User: My target is the flagellar protein FlhE from Brenneria: MRKRFSGLDQYLHLPREVMALFLLFPVCGVQAEERSGSWSDEGKQWVLNQRGRPAVSPLFSVSEKLPQSARVTTVYWQYKLTRKALPSGLKVMLCTTIRCMDLRGGKGISQAFTGDWAGHDFYFSFSLPGKGAIKPPIRVLDSQLIVNYQY

My starting design is an antibody Fv: VH: QVQLVQSGAEVKKPGASVKVSCKASGYTFTDYMIHWVRQAPGQGLEWMGRIDLEDDDIKYAPRLQDRVTMTRDTSTSTVYMELSSLRSEDTAVYYCARDYFDLFYLPGQFEYWGQGTTVTVSS VL: DVVMTQSPLSLPVTLGQPASISCKSSQSLLLIKGKYLLNWFQQRPGQSPRRLIYKASNRDSGVPDRFSGSGSGTDFTLKISRVEAEDVGVYYCMQNNYETVTFGQGTRLEIK

Here is the predicted structure of the unmutated complex.
Amino acid sequence: MRKRFSGLDQYLHLPREVMALFLLFPVCGVQAEERSGSWSDEGKQWVLNQRGRPAVSPLFSVSEKLPQSARVTTVYWQYKLTRKALPSGLKVMLCTTIRCMDLRGGKGISQAFTGDWAGHDFYFSFSLPGKGAIKPPIRVLDSQLIVNYQY
Amino acid sequence: QVQLVQSGAEVKKPGASVKVSCKASGYTFTDYMIHWVRQAPGQGLEWMGRIDLEDDDIKYAPRLQDRVTMTRDTSTSTVYMELSSLRSEDTAVYYCARDYFDLFYLPGQFEYWGQGTTVTVSS
Amino acid sequence: DVVMTQSPLSLPVTLGQPASISCKSSQSLLLIKGKYLLNWFQQRPGQSPRRLIYKASNRDSGVPDRFSGSGSGTDFTLKISRVEAEDVGVYYCMQNNYETVTFGQGTRLEIK
């Protein structure tokens, strides 16, 4: 491995004029190979029990550090509720500190976060308009998030 | 045993509508999705849309969205696909297929298909 | 949206010989590391489609082990190690990302 990199280092130490010639001849010169990855988080549960106050999920976080160059491509999300027939006016969002997107249904794919740093924490926000307690309370179950990225 | 049983063959004139049924049995109807897929004679498979029976979320293929309607009757465990303003190129076999889309469990995608319903559109 | 392209569209094969079908998508089908939203179907003459492979490489129960799937990202392959007479039919790849479903054009496998 090191001997191969030493040979590669020899090629990488090309004179400035040779590097300029490469840039002048090929339209698509030397580019870093694009890399991709993904992370997931799951198993969060929480309760929506009050109207007029958002119920915010625990954070969905990557378990390892990502470089700042890791940029979101797509996000898969899902959650399930204790009841399938939901009150009218339920608003569900998926958020980071930078942006939120409105969700429809209990699962989907999104490109709304494309280009954002892939290491942000995500959370869900549930809200119902009005005032007072929600009876019975709505429990959020079986949540999962998958964040795909490239760098 | 999972079964999807479709309604019988239909012959229609251009401009009419057709409504095909898909009756499900052998599983909990509201836990799954039903897709509709058609196949013109000698041609490939074309996805038409799906209904998610958990929450009644419906997606239609963009090419068909102004002519296709999907509905369900939970009491009979039946999904319906209605195609309006029929044209001769709508002549095809129409299939329903069951889907279970879950990030934890992928073997449930299009595992079971109906027997197909031949729709012929001719003047 | 996602376009699925198969090749070849017609595949005459001698009995007992291998067959290979390519499927390419216009977008990565990656769900998570090692898992891709790519399925393979077989349609025998006069029958409904039957799923052979899910998750790009996982063979369904009851599917002969001469069928195998491989690939990643945007490039996928279905292989039949030794074609038998019962394998005659049309083979489709399919992506399903919950929002849309897209089939490849189909590959007609015939015994020559």

How does it sit on the target?

Expert: Every structure and outcome here is a computed prediction, with no laboratory measurement behind it. Numbering is sequential along each chain, and binder residues are marked heavy or light.

Heavy Leu103 and light Leu31 lie against the target's strands at Tyr76 and Ile146, while the backbone of CDR-L1 hydrogen-bonds to Ser38 and Asn148. Heavy Asp31 and Glu54 form salt bridges within a basic target patch of Lys80, Lys84 and Lys107.

User: Heavy Asp102 hydrogen-bonds to target Gln78, and light Glu99 rests against Ile109. True or false: heavy D102N with light E99L strengthens binding.

Expert: False; predicted binding gets weaker. The mutant cannot be placed reliably on the target, so contacts offer no explanation. Both mutations remove a negative charge, and either could be responsible.

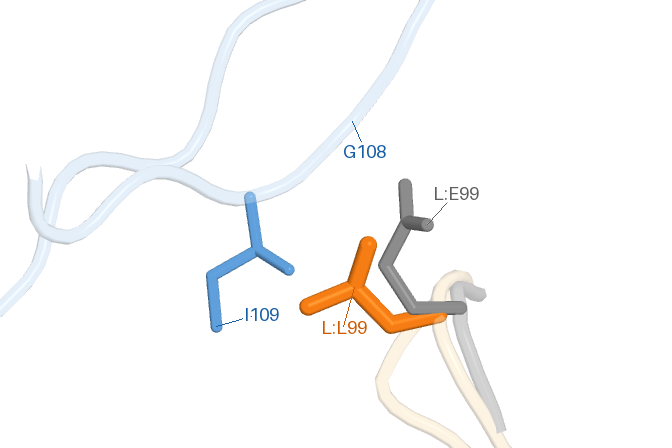
Light E99L overlaid on the earlier pose near target Gly108 and Ile109, with the old side chain gray, the new one orange and target residues blue. Throughout, dashed lines are the polar contacts of just the one model drawn; the discussion ignores those that don't recur across predictions.

User: Heavy Asp55 hydrogen-bonds to the backbone of target Gly106, and light Ile32 touches Ile146. Does heavy D55Y with light I32Y do anything to binding at all?

Expert: Yes, it greatly strengthens predicted binding, and this mutant becomes the running best. Heavy Tyr55 bonds to the backbone of target Tyr79 and lies against Leu86, Gly105, Gly106 and Lys107. Light Tyr32 covers target Ser38, Trp39, Ser40 and Ile146, hydrogen-bonding to Ser40, and CDR-H3 gains packing too. Tyrosine's broad ring and polar tip plausibly suit these mixed surfaces, though the mutations share the credit.

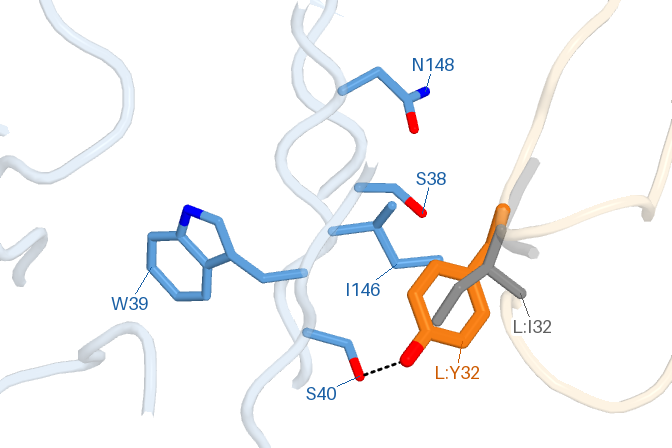
Light I32Y beside target Ser38, Trp39, Ser40 and Ile146.

User: Heavy Phe104 sits against target Gln144 and Ile146. In which direction does heavy F104Y push binding?

Expert: Downward, in the prediction. The tyrosine hydrogen-bonds to target Glu42 and Gln144 but leaves Ile146, and heavy Asp102 and Leu103 lose their bonds to Gln78. Accommodating the hydroxyl probably disturbs the rest of the loop.

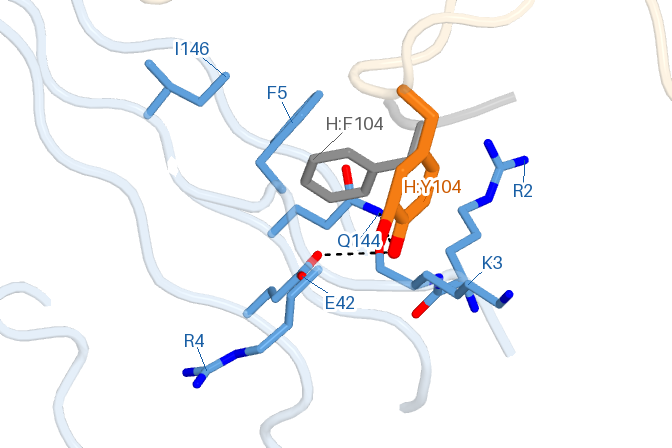
Heavy F104Y with target Glu42, Gln144 and Ile146.

User: Heavy Asp102 bonds to target Gln78, and light Lys33 meets Ser38 through packing and a backbone hydrogen bond. Is heavy D102L with light K33H an improvement?

Expert: No, a large predicted regression. Both new residues only graze their partners. Leucine's side chain cannot hydrogen-bond to Gln78, which may matter, but the histidine's effect cannot be separated out.

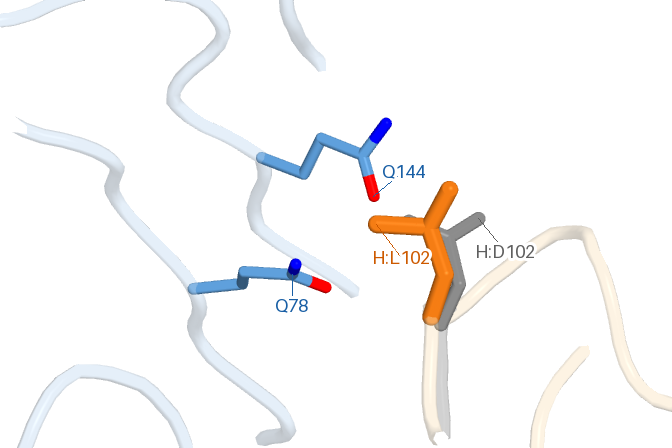
Heavy D102L near target Gln78 and Gln144.

User: Heavy D102V replaces that same Gln78 partner, and light Y32N replaces the ring covering target Ser38 to Ser40. Tell me if the pair compromises binding.

Expert: Yes, predicted binding is severely compromised. No dependable arrangement of the complex emerges, so blaming the missing carboxylate or ring is only an inference.

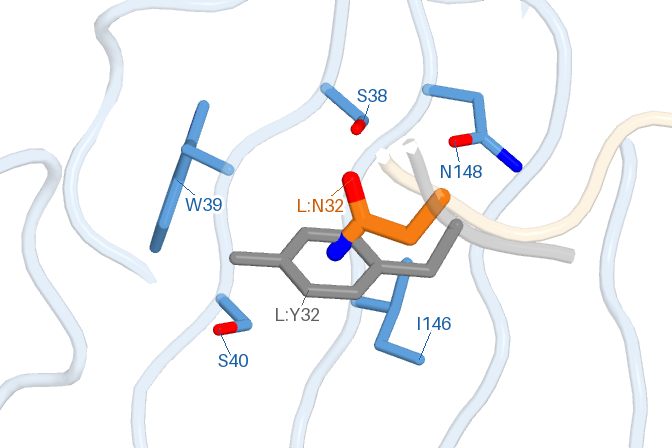
Light Y32N overlaid on the earlier pose by target Ser38, Trp39, Ser40 and Ile146.

User: Light Leu30 leans on target Asn148 and hydrogen-bonds to it through its own backbone. Following light L30F, how does the binder compare with the running best?

Expert: It is predicted to bind far worse. Phenylalanine still touches Asn148, but the backbone bond disappears, the binder shifts, and light Tyr32 loses its packing against target Ser38 and Trp39. The ring may fit poorly where leucine seats the loop.

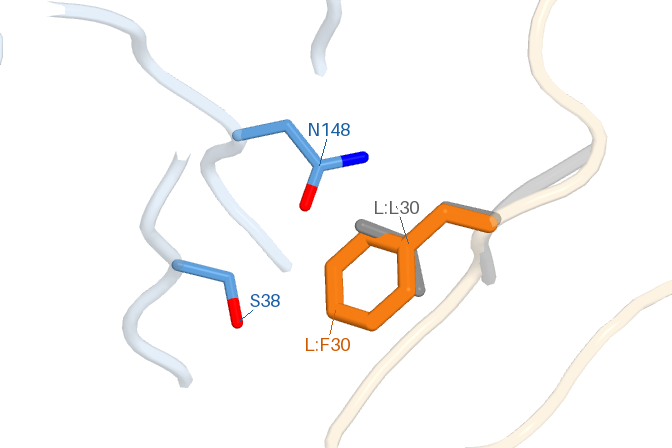
Light L30F near target Ser38 and Asn148, with the old binder overlaid on the new pose.

User: Heavy Thr30 just brushes target Lys84, as light Asn97 does Tyr76 and Ile109. True or false: heavy T30Q with light N97V strengthens binding.

Expert: False; modelled binding weakens. The glutamine finds no lasting contact, and the valine's remains marginal. Despite some new packing elsewhere, heavy Phe101 and Asp102 lose their hydrogen bonds to target Lys107 and Gln78, suggesting an indirect cost from either mutation or both.

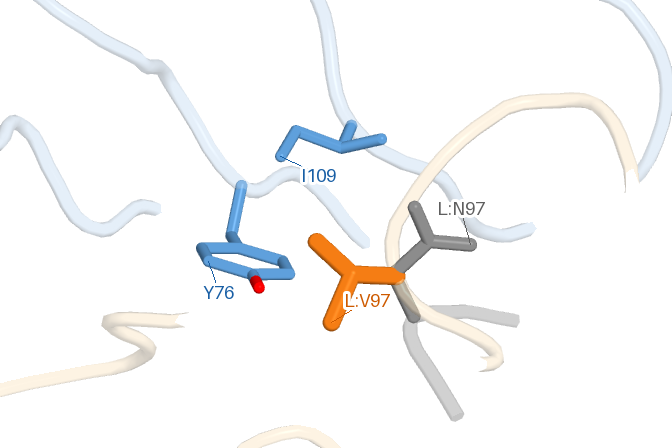
Light N97V beside target Tyr76 and Ile109.

User: Heavy Glu54 forms a salt bridge with target Lys80. Does heavy E54Q affect binding at all?

Expert: Yes, it weakens predicted binding. Glutamine only skims target Lys80 and Lys107, and a new bond from heavy Thr30 to Lys84 does not compensate. Since glutamine is similar in size but neutral, the charge is probably what counts.

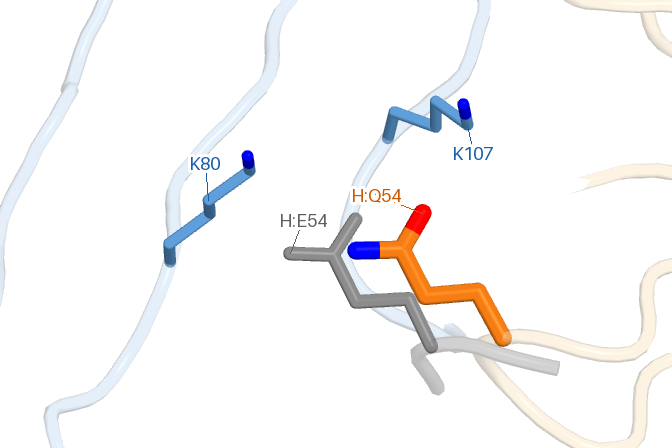
Heavy E54Q with target Lys80 and Lys107.

User: Light Tyr32 spans target Ser38, Trp39, Ser40 and Ile146. Which way does light Y32T push binding?

Expert: Sharply downward, as computed. The binder's placement becomes uncertain, leaving no contacts to interpret. Threonine has a hydroxyl too, but presumably lacks the ring's reach and surface.

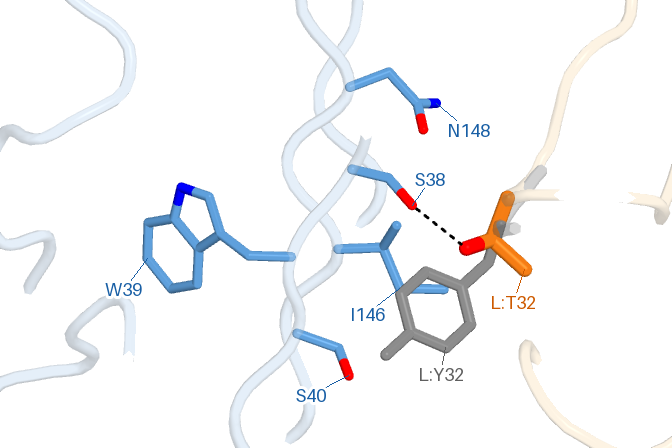
Light Y32T near target Ser38, Trp39, Ser40 and Ile146.

User: Heavy Met33 has no consistent contact with the target. Does the heavy M33A mutant represent an improvement?

Expert: Yes, a predicted improvement, and it becomes the running best. Alanine makes no lasting contact either, so direct contacts do not explain the gain. The pose changes, and removing bulk may let the neighbouring loops settle better.

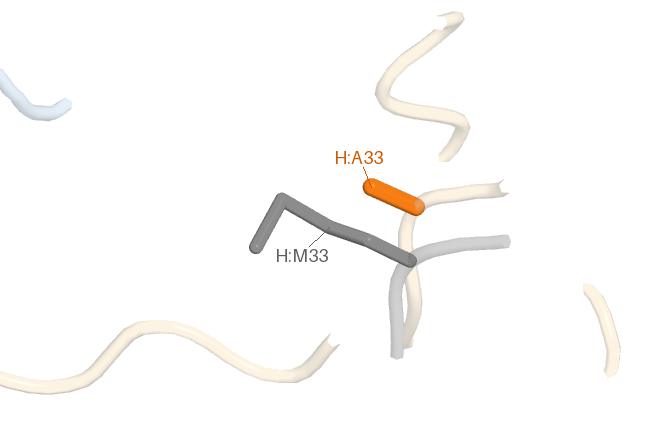
Heavy M33A, with no target residue close enough to draw.

User: Light Leu30 still has its packing and backbone bond with target Asn148. Tell me if light L30R compromises binding.

Expert: Yes, binding is expected to suffer. Arginine keeps the backbone bond, adds a hydrogen bond to target Ser36 and touches Gly37. However, the packing against Asn148 goes and the binder moves, so leucine's compact shape seems to seat this loop better.

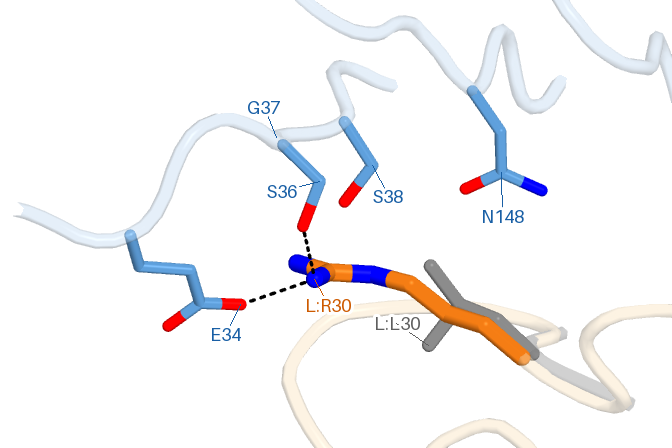
Light L30R among target Ser36, Gly37, Ser38 and Asn148.

User: Heavy Asp57 forms a salt bridge with target Arg104. After heavy D57E, how does the binder compare with the running best?

Expert: It is predicted to bind better, and the mutation is carried forward. The pose adjusts, and glutamate lies along target Arg104 and Gly105 without the salt bridge. Its extra length may allow a better fit while keeping a negative charge near the basic patch.

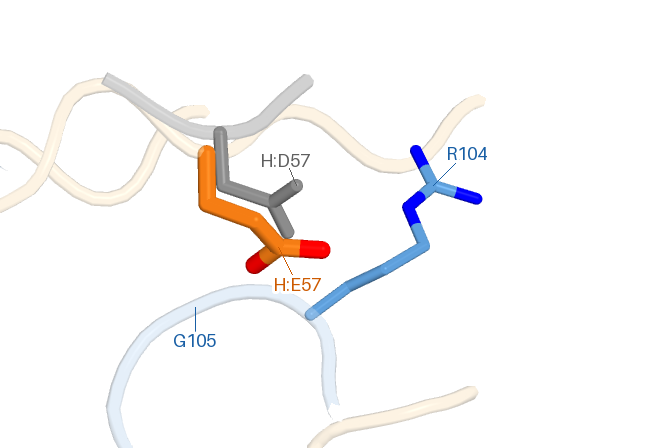
Heavy D57E beside target Arg104 and Gly105.

User: Heavy Glu57 now rests on target Arg104 and Gly105, while light Tyr32 covers Ser38 to Ser40 and Ile146. True or false: heavy E57R with light Y32L strengthens binding.

Expert: False; predicted binding gets much weaker. Both new residues make only glancing contact, the binder shifts, and heavy Tyr55 and light Gln27 lose hydrogen bonds to target Leu81 and Gln111. Arginine may be repelled by Arg104, and leucine cannot replace the hydroxyl's bond to Ser40, but neither effect is isolated.

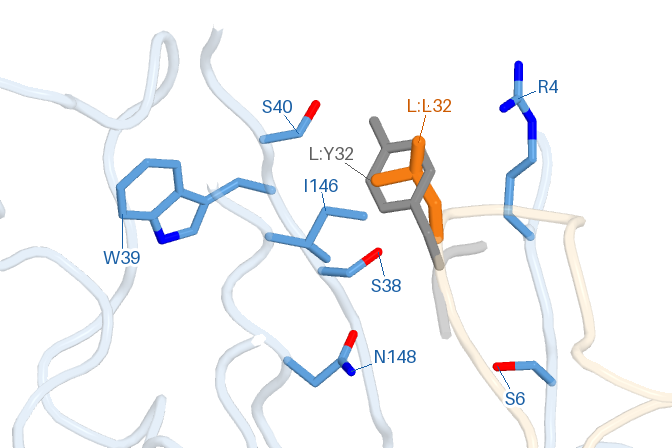
Light Y32L with target Ser38, Trp39, Ser40 and Ile146.

User: Back at light Leu30, the partner of target Asn148, is L30N an improvement?

Expert: No, a large regression in modelled binding. Asparagine hydrogen-bonds to target Thr74 and still touches Asn148, but the backbone bond is gone. Heavy Glu57 also loses its packing. Phenylalanine and asparagine both forfeit that bond and cost more than arginine, which keeps it, suggesting that it helps anchor the loop.

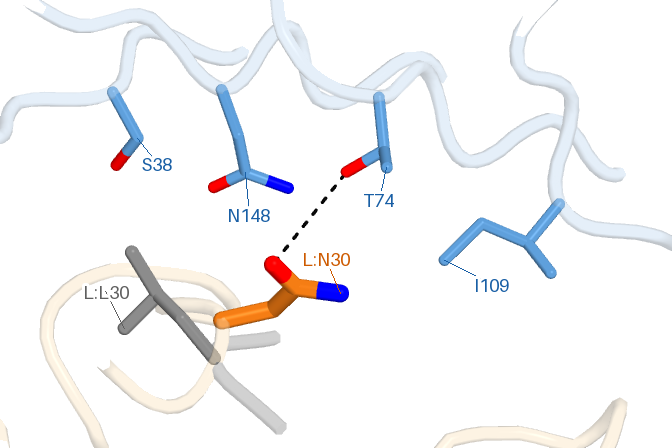
Light L30N near target Thr74 and Asn148.

User: Light Tyr32 still bonds to target Ser40 and covers Ser38, Trp39 and Ile146. In which direction does light Y32N alone push binding?

Expert: Steeply downward, by prediction. Asparagine bonds to target Ser38 and touches Ile146, but gives up Trp39 and Ser40. As with threonine, a small polar group appears unable to stand in for the ring.

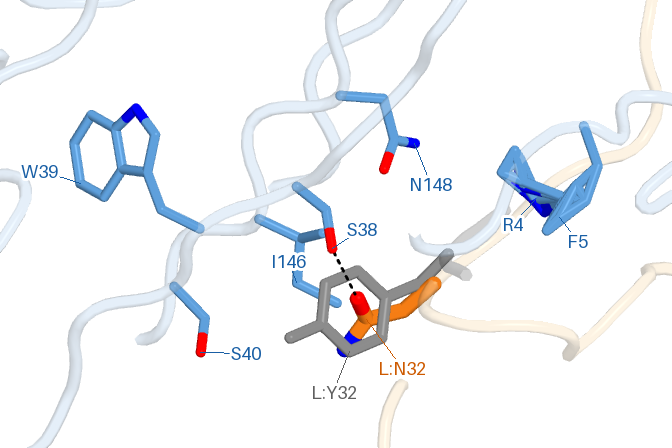
Light Y32N beside target Ser38, Trp39, Ser40 and Ile146.

User: Which design ranks highest overall?

Expert: The one carrying heavy M33A, D55Y and D57E with light I32Y, which is predicted to bind far better than the start and has a confidently modelled interface.

Its sequence is: VH: QVQLVQSGAEVKKPGASVKVSCKASGYTFTDYAIHWVRQAPGQGLEWMGRIDLEYDEIKYAPRLQDRVTMTRDTSTSTVYMELSSLRSEDTAVYYCARDYFDLFYLPGQFEYWGQGTTVTVSS VL: DVVMTQSPLSLPVTLGQPASISCKSSQSLLLYKGKYLLNWFQQRPGQSPRRLIYKASNRDSGVPDRFSGSGSGTDFTLKISRVEAEDVGVYYCMQNNYETVTFGQGTRLEIK

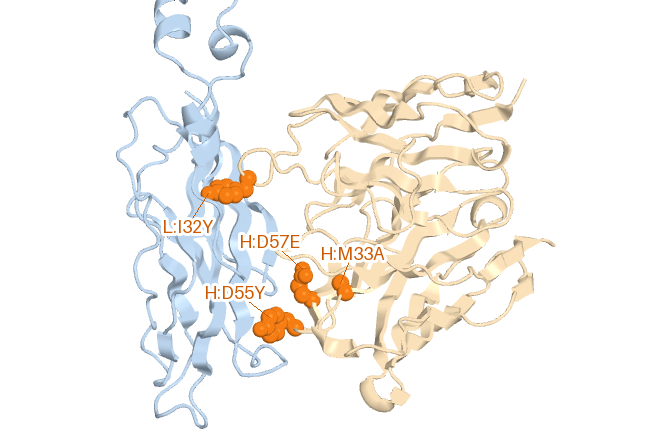
The whole final complex, with the target pale blue, the binder pale orange and side chains that differ from the start as orange spheres.

User: What does this target want from a binder?

Expert: On the target's strands, the predictions favor hydrophobic packing around Tyr76 and Ile146, supplied by heavy Phe101, Leu103 and Phe104 and light Leu31. They most clearly favor tyrosine at light 32, reaching target Trp39 and Ser40, and leucine at light 30, holding Asn148. Heavy Asp102's bond to target Gln78 also looks worth keeping, although that residue is never mutated alone.

Near the target's basic patch, they favor glutamate at heavy 54 and 57. Tyrosine fits at heavy 55, though its own contribution is not isolated, and alanine is preferred to methionine at heavy 33.

They argue against shrinking light Tyr32, replacing light Leu30 with an aromatic or polar residue, neutralizing heavy Glu54 or adding a hydroxyl to heavy Phe104. Several mutants gain a hydrogen bond yet rank lower, so weigh each new contact against the packing and backbone bonds it displaces.